# A nanobody against a DUF1573 domain: mutations at a mixed hydrophobic and acidic site

This site on the DUF1573 domain-containing protein from Seonamhaeicola sediminis poses a problem of mixed chemistry. Its strands display leucines and isoleucines beside glutamates, so a binder has to cover a greasy surface without leaving nearby carboxylates buried and unpaired. All structures and outcomes here are computed, and none has been checked by experiment.

Target sequence: MRLKILNKIGFFLLILIGCNSDYPEISFSQKIIDIGEIKRDTIIDVSFKFKNIGKEILIIKRITTDCHCTVPKDYVKRIEPNRKGEIKISYHSRGYGYFEQLISVFSNSQKNEELLILKGTVIREN

Starting nanobody (VHH): QVQLQESGGGLVQAGGSLRLSCAASGNISSINSMGWYRQAPGKEREFVAAISRFGTTLYADSVKGRFTISRDNAKNTVYLQMNSLKPEDTAVYYCASVNGRYWGQGTQVTVSS

The predicted pose of the binder on its target:
Amino acid sequence: MRLKILNKIGFFLLILIGCNSDYPEISFSQKIIDIGEIKRDTIIDVSFKFKNIGKEILIIKRITTDCHCTVPKDYVKRIEPNRKGEIKISYHSRGYGYFEQLISVFSNSQKNEELLILKGTVIREN
Amino acid sequence: QVQLQESGGGLVQAGGSLRLSCAASGNISSINSMGWYRQAPGKEREFVAAISRFGTTLYADSVKGRFTISRDNAKNTVYLQMNSLKPEDTAVYYCASVNGRYWGQGTQVTVSS
Repeated sequence: MRLKILNKIGFFLLILIGCNSDYPEISFSQKIIDIGEIKRDTIIDVSFKFKNIGKEILIIKRITTDCHCTVPKDYVKRIEPNRKGEIKISYHSRGYGYFEQLISVFSNSQKNEELLILKGTVIREN
Repeated sequence: QVQLQESGGGLVQAGGSLRLSCAASGNISSINSMGWYRQAPGKEREFVAAISRFGTTLYADSVKGRFTISRDNAKNTVYLQMNSLKPEDTAVYYCASVNGRYWGQGTQVTVSS
């Protein structure tokens, strides 16, 4: 309801807003996490923390990744307004060198898709 | 199977602007998301910006508000508009698929003070 009130005609003056309906709104504290240098064949768990800053229940519909090395773990799918949540990712290092793994988080937020990046470097131990 | 070709690099004065292009060819249906990365002399390669096939964007904090990534799906081309350039933006800029499978050869961007 609050978002609908904010969409009244007066908003033309702000130029800022096209929020025409009530939506949950997902706000990540960090969208890019650098886990630094790790050894090969290591499993690292990483959390992308967020808050539902909207007024409706946030539903995480789907999490996709481009690699079997990067696996979403347990996560709460329904987050009430003003509550926090997290997207846990398990990364299994396989190759050597710099890596980046893209994670797409789909939800009922207005934006639908949020992009997250997990990055680091797999090093050789001498 | 996929070739990525960057263009648009060069020398520019601080405060100036430059637009990079990345044309993709070959079996481009295997590419979901594209990104720009950069590597300055003596530093590790770092993420600059990414765009999903749906147009969702993500930026490194160091370039947010100054750089804009976009794509033209009809031309299979991704762009990086770089405004308010600083000497610390000097690097070789690489276009890549975000999964790291395909990389361009890189294009030099040099920002003089």

Residues are numbered sequentially along each chain, without an antibody numbering scheme.

In the starting model, the binder's CDR2 residues Ser52 and Thr56 hydrogen-bond to target Glu113, while Phe54 lies against target Phe106 and Leu58 covers a largely aliphatic patch. Val98 in CDR3 meets target Leu102. From the framework, Tyr37 hydrogen-bonds to target Glu100, and Phe47 rests on target Ile32, Glu100 and Ile117.

Every mutation is in the binder. Each design is built on and compared with the template, the best design up to that point.

## Design 1: p.Ser52Tyr

With p.Ser52Tyr, the nanobody is predicted to bind much more weakly. Ser52 hydrogen-bonds to target Glu113 and sits against Leu115, whereas the mutant cannot be placed reliably on the target. A broad, rigid ring may be hard to fit here. The starting sequence remains the template.

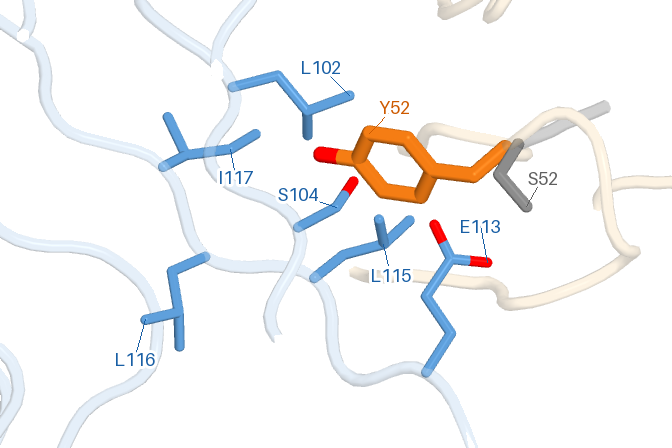
The p.Ser52Tyr mutant is overlaid on the template's pose near target Glu113 and Leu115, with the old side chain gray, the new one orange and target residues blue. Here and below, any dashes link polar atoms that lie close in one sampled model; only those that persist from model to model count as bonds in the text.

## Design 2: p.Leu58Ile/p.Gly100Arg

The pair p.Leu58Ile/p.Gly100Arg is predicted to bind more tightly. Ile58 keeps leucine's contacts with target Lys31, Ile32, Leu115 and Ile117, and adds Leu116. In CDR3, Arg100 lies against target Tyr98, where glycine made no lasting contact. Isoleucine's branching may suit the patch, and arginine often pairs well with aromatic rings, but the two effects cannot be separated. This becomes the template.

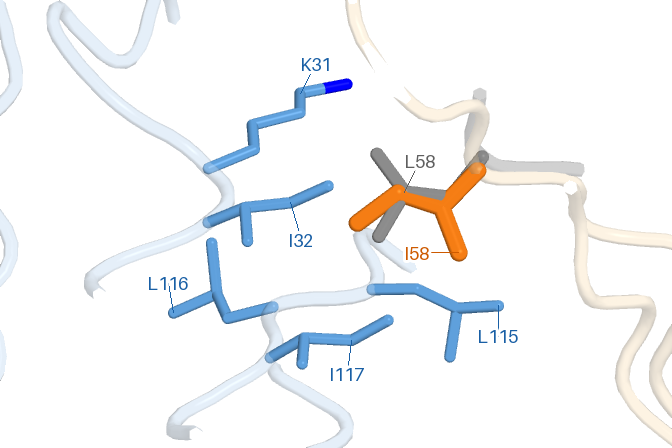
The p.Leu58Ile mutation is shown with target Lys31, Ile32, Leu115, Leu116 and Ile117.

## Design 3: p.Ser52Glu

Much weaker binding is predicted for p.Ser52Glu. The serine hydroxyl that bonds to target Glu113 gives way to a carboxylate, and the model finds no dependable binding position. Repulsion between the two acids is a likely cause. The mutation is dropped.

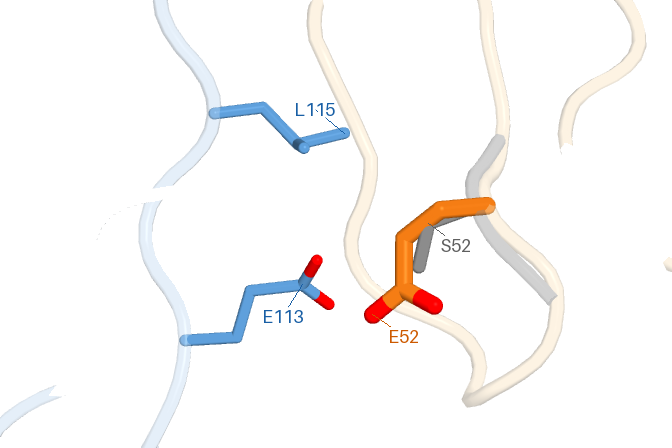
The p.Ser52Glu mutant is laid onto the template's pose beside target Glu113 and Leu115.

## Design 4: p.Thr56Tyr

The p.Thr56Tyr mutant is predicted to bind far more weakly. Thr56 sits close against target Glu113 and Leu115, hydrogen-bonding to the former. With tyrosine the arrangement of the complex becomes uncertain, perhaps because the ring needs more room than this spot offers. The template keeps threonine.

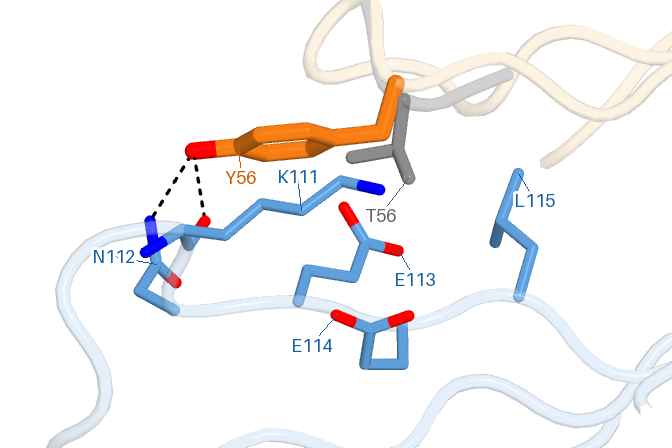
The p.Thr56Tyr mutation appears alongside target residues Lys111 through Leu115.

## Design 5: p.Ser52Asp/p.Phe54Tyr/p.Ile58Arg

Together, p.Ser52Asp/p.Phe54Tyr/p.Ile58Arg are predicted to weaken binding greatly. No trustworthy complex emerges. Judging from the template, Asp52 would face target Glu113, Tyr54 would add a hydroxyl near target Phe106, and Arg58 would bring charge onto the aliphatic patch. The new charges look unfavorable, though no mutation is isolated and none is kept.

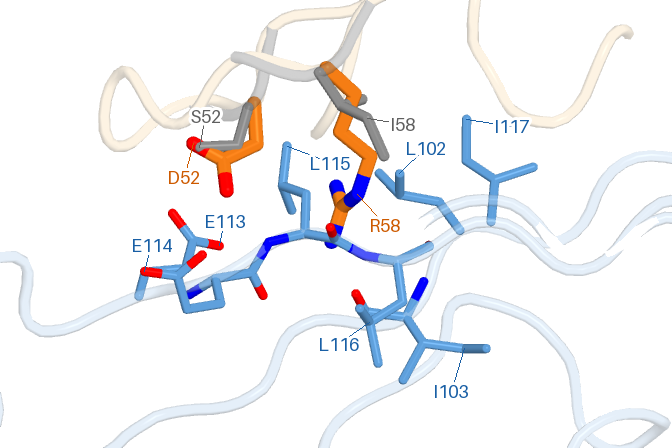
The p.Ile58Arg and p.Ser52Asp mutations are superimposed on the template's pose near target Leu102, Glu113, Leu115 and Ile117.

## Design 6: p.Thr57Leu/p.Ile58Val

For p.Thr57Leu/p.Ile58Val, predicted binding is much weaker. Thr57 only grazes target Leu115, while Ile58 is central to the hydrophobic contact. The mutant has no well-defined placement. Valine, one carbon shorter, may leave the patch underfilled, although Leu57 could also contribute. The template stands.

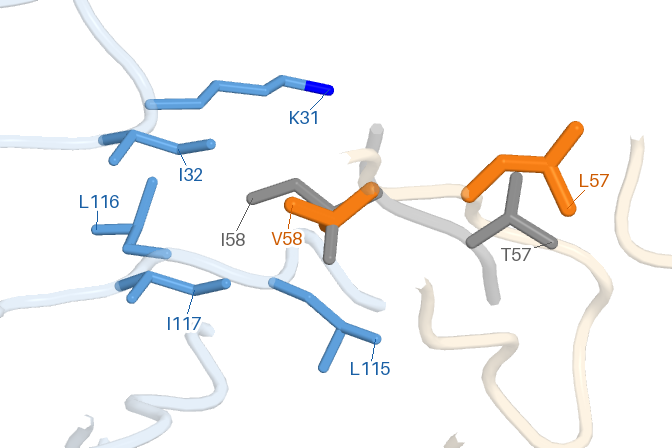
The p.Ile58Val and p.Thr57Leu mutations are drawn with target Lys31, Ile32 and Leu115 through Ile117.

## Design 7: p.Thr57Arg/p.Ile58Val

The combination p.Thr57Arg/p.Ile58Val is also predicted to bind far more weakly. Again the model cannot settle on a complex. Two very different replacements for the peripheral Thr57 give the same result, which casts suspicion on the shared Val58 without proving it responsible. Neither mutation carries forward.

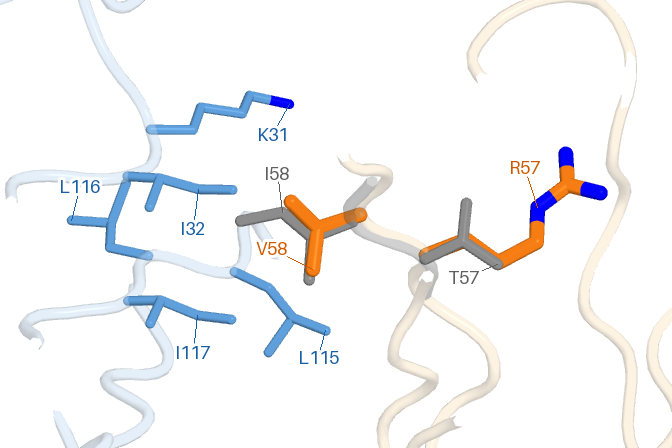
Target Lys31, Ile32 and Leu115 through Ile117 are shown with p.Ile58Val and p.Thr57Arg.

## Design 8: p.Thr57Leu/p.Val98Lys

The nanobody carrying p.Thr57Leu/p.Val98Lys is predicted to bind more weakly. Leu57 brushes target Leu115 much as threonine does. Lys98 gives up valine's contact with target Leu102 and only skims target Asp66, forming no salt bridge. Binder Arg100 gains contacts with target Phe99 and Glu100, apparently too little to offset the lost hydrophobic contact. The template is unchanged. Because Leu57 permits a defined complex here, Val58 looks more suspect in design 6.

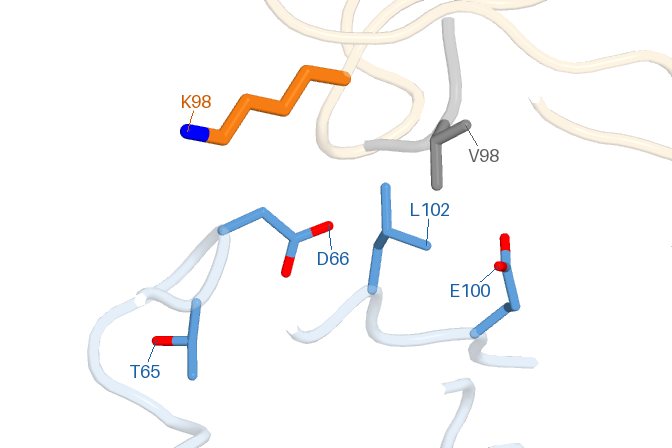
The p.Val98Lys mutation is shown among target Thr65, Asp66, Glu100 and Leu102.

## Design 9: p.Ile58Ala

On its own, p.Ile58Ala is predicted to bind much more weakly. Alanine loses target Lys31, Ile32 and Leu116 and makes only marginal contact with Leu115 and Ile117. Binder Arg100 picks up target Phe99, yet the loss remains large. This points to a need for substantial nonpolar bulk at position 58, and isoleucine stays.

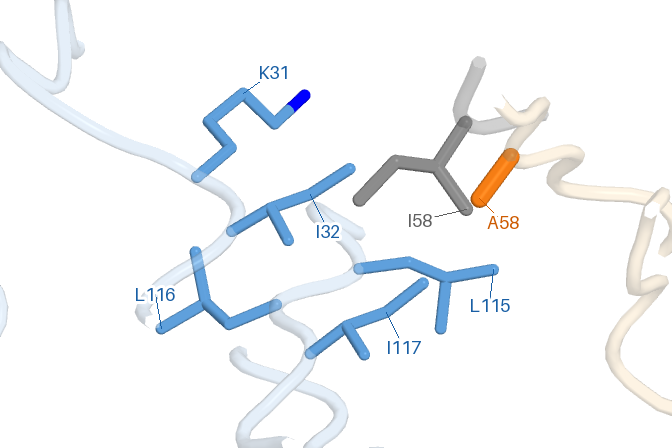
The p.Ile58Ala mutation is pictured with target Lys31, Ile32 and Leu115 through Ile117.

## Design 10: p.Ser52Trp

A large drop in predicted binding follows p.Ser52Trp. Serine's hydrogen bond to target Glu113 is removed, and no credible complex is modelled. As with tyrosine, an inflexible ring may fit poorly beside target Leu115. The template keeps serine.

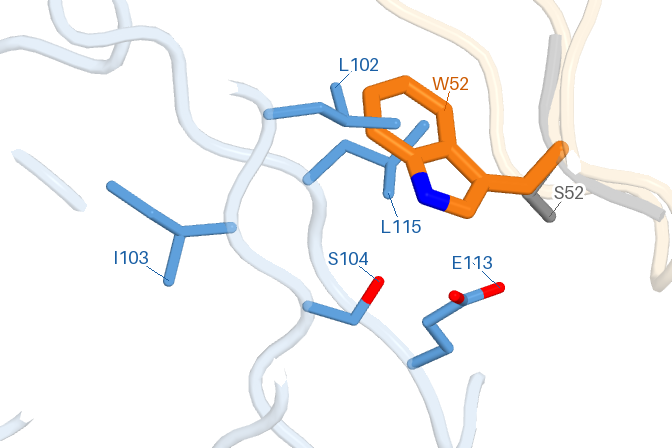
The p.Ser52Trp mutant is overlaid on the template's pose near target Leu102, Ser104, Glu113 and Leu115.

## Design 11: p.Ser52Asp

Taken alone, p.Ser52Asp is predicted to bind far more weakly. Its position on the target is unresolved. Aspartate is not much larger than serine, so charge repulsion from target Glu113 is a better explanation than bulk. This mutation could by itself account for design 5, and it is discarded.

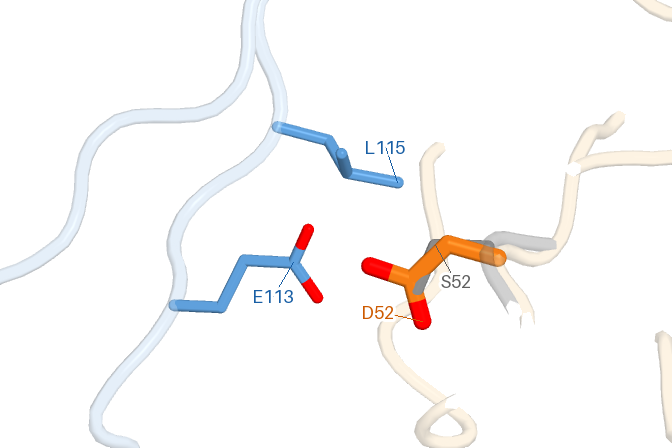
The p.Ser52Asp mutant is placed on the template's pose next to target Glu113 and Leu115.

## Design 12: p.Thr56Tyr/p.Arg100Leu

Binding is expected to be much weaker with p.Thr56Tyr/p.Arg100Leu. The mutations replace the threonine against target Glu113 and the arginine against target Tyr98, leaving no reliable model of the complex. Tyr56 alone has the same effect, so little can be learned about Leu100. Both are set aside.

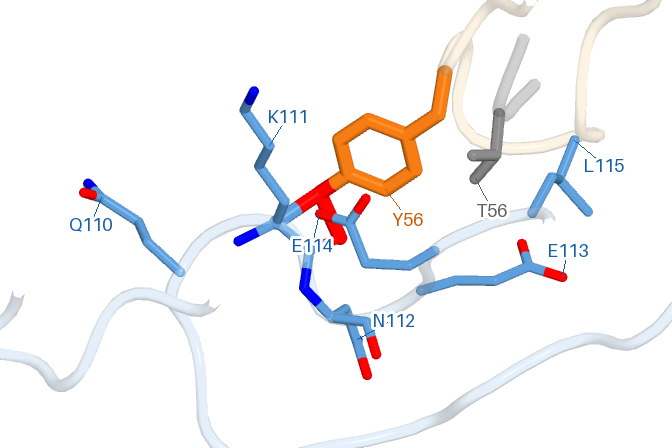
The p.Thr56Tyr mutation is drawn with target residues Gln110 through Leu115.

## Design 13: p.Thr56Ala

The p.Thr56Ala mutant is predicted to bind more tightly. Alanine gives up the hydrogen bond to target Glu113 but stays in contact with both Glu113 and Leu115. That bond is evidently dispensable in the model. Together with the tyrosine result, this suggests that a compact side chain lets CDR2 sit more comfortably against the strand. This design becomes the template.

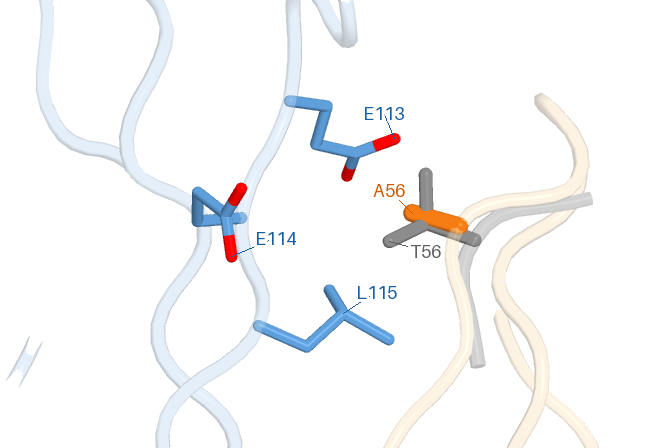
The p.Thr56Ala mutation is shown beside target Glu113, Glu114 and Leu115.

## Design 14: p.Ser33Thr/p.Ser52Arg/p.Phe54Arg

Tighter binding is predicted for p.Ser33Thr/p.Ser52Arg/p.Phe54Arg. In CDR1, Thr33 rests firmly on target Leu102, which serine only brushed. Arg52 forms salt bridges with target Asp66 and Glu113, hydrogen-bonds to Ser104 and keeps the Leu115 contact. Arg54 loses phenylalanine's contact with target Phe106 and finds no stable partner.

Unlike an aromatic ring, arginine's flexible chain can plausibly run past the leucine and deliver positive charge to the acids. That is an appealing explanation, but the gain belongs to the three mutations together, and all enter the template.

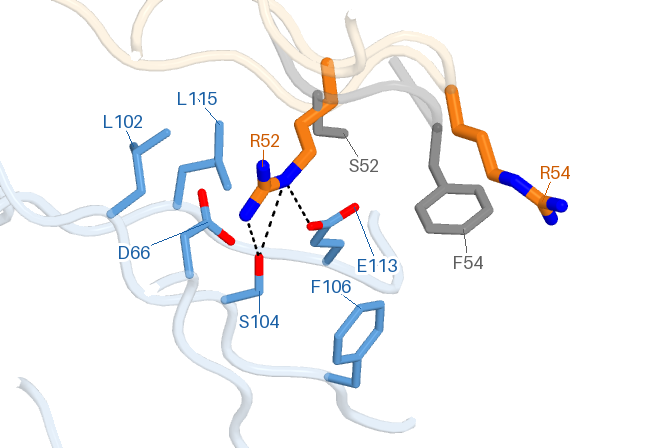
The p.Ser52Arg and p.Phe54Arg mutations are shown with target Asp66, Ser104, Phe106, Glu113 and Leu115.

## Design 15: p.Ile58Met

With p.Ile58Met, the design is predicted to bind much more weakly. Methionine touches the same target residues as isoleucine, so the contacts do not explain the loss. An unbranched, flexible chain may fit less snugly or cost more to immobilize. Ile58 is retained.

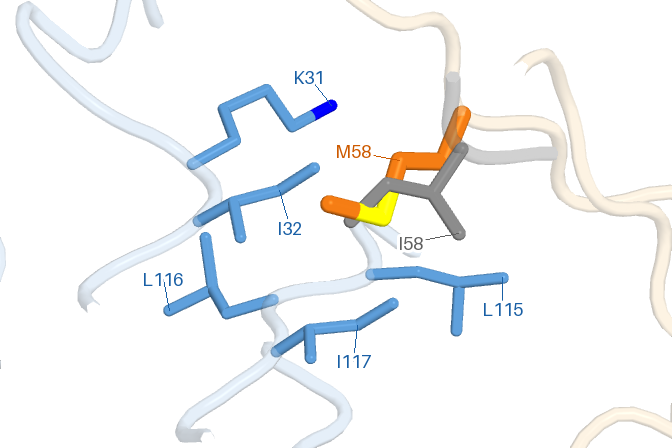
The p.Ile58Met mutation appears with target Lys31, Ile32 and Leu115 through Ile117.

## Design 16: p.Ile58Leu/p.Tyr59Ile/p.Arg100Gly

The set p.Ile58Leu/p.Tyr59Ile/p.Arg100Gly is predicted to bind more weakly. Leu58 here reaches all of isoleucine's partners, and Ile59, like tyrosine, only grazes target Ile32. The visible loss is the contact between binder Arg100 and target Tyr98. This fits a useful role for the arginine, although the other mutations may contribute. The template is kept.

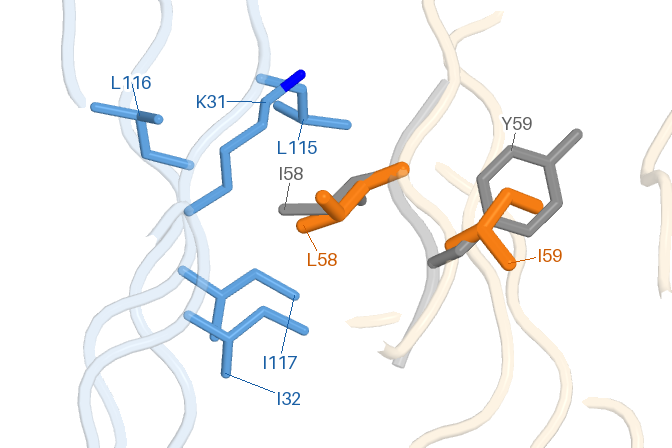
The p.Ile58Leu and p.Tyr59Ile mutations are drawn with target Lys31, Ile32 and Leu115 through Ile117.

## The resulting nanobody

The best overall is design 14, which differs from the start by p.Ser33Thr/p.Ser52Arg/p.Phe54Arg/p.Thr56Ala/p.Leu58Ile/p.Gly100Arg. It is predicted to bind much more tightly than the starting nanobody, and its interface is modelled with confidence.

Final sequence: QVQLQESGGGLVQAGGSLRLSCAASGNISSINTMGWYRQAPGKEREFVAAIRRRGATIYADSVKGRFTISRDNAKNTVYLQMNSLKPEDTAVYYCASVNRRYWGQGTQVTVSS

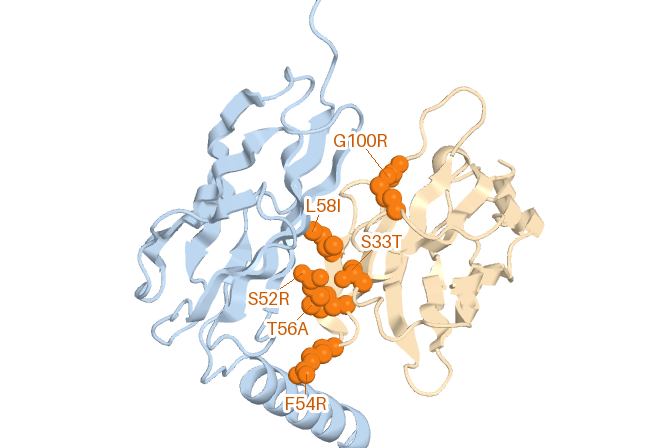
The final complex has the target in pale blue and the binder in pale orange, with side chains that differ from the start as orange spheres.

## What this target wants

The predictions favor a branched hydrophobic anchor with positive charge nearby. Binder position 58 does best with isoleucine over target Ile32 and Leu115 through Ile117, with leucine a workable alternative. At 52, the best design has arginine bridging target Asp66 and Glu113, and at 56 compact alanine is preferred.

Around this core, binder Thr33 and Val98 cover target Leu102, and binder Arg100 meets target Tyr98, though none is tested alone. Framework Tyr37 and Phe47, never varied, hold target Glu100 and the Ile32 and Ile117 surface, respectively.

The predictions argue against acids or aromatic rings at binder position 52, tyrosine at 56, and alanine or methionine at 58. Valine or arginine at 58 and lysine at 98 also look unfavorable, on evidence from combined mutations only.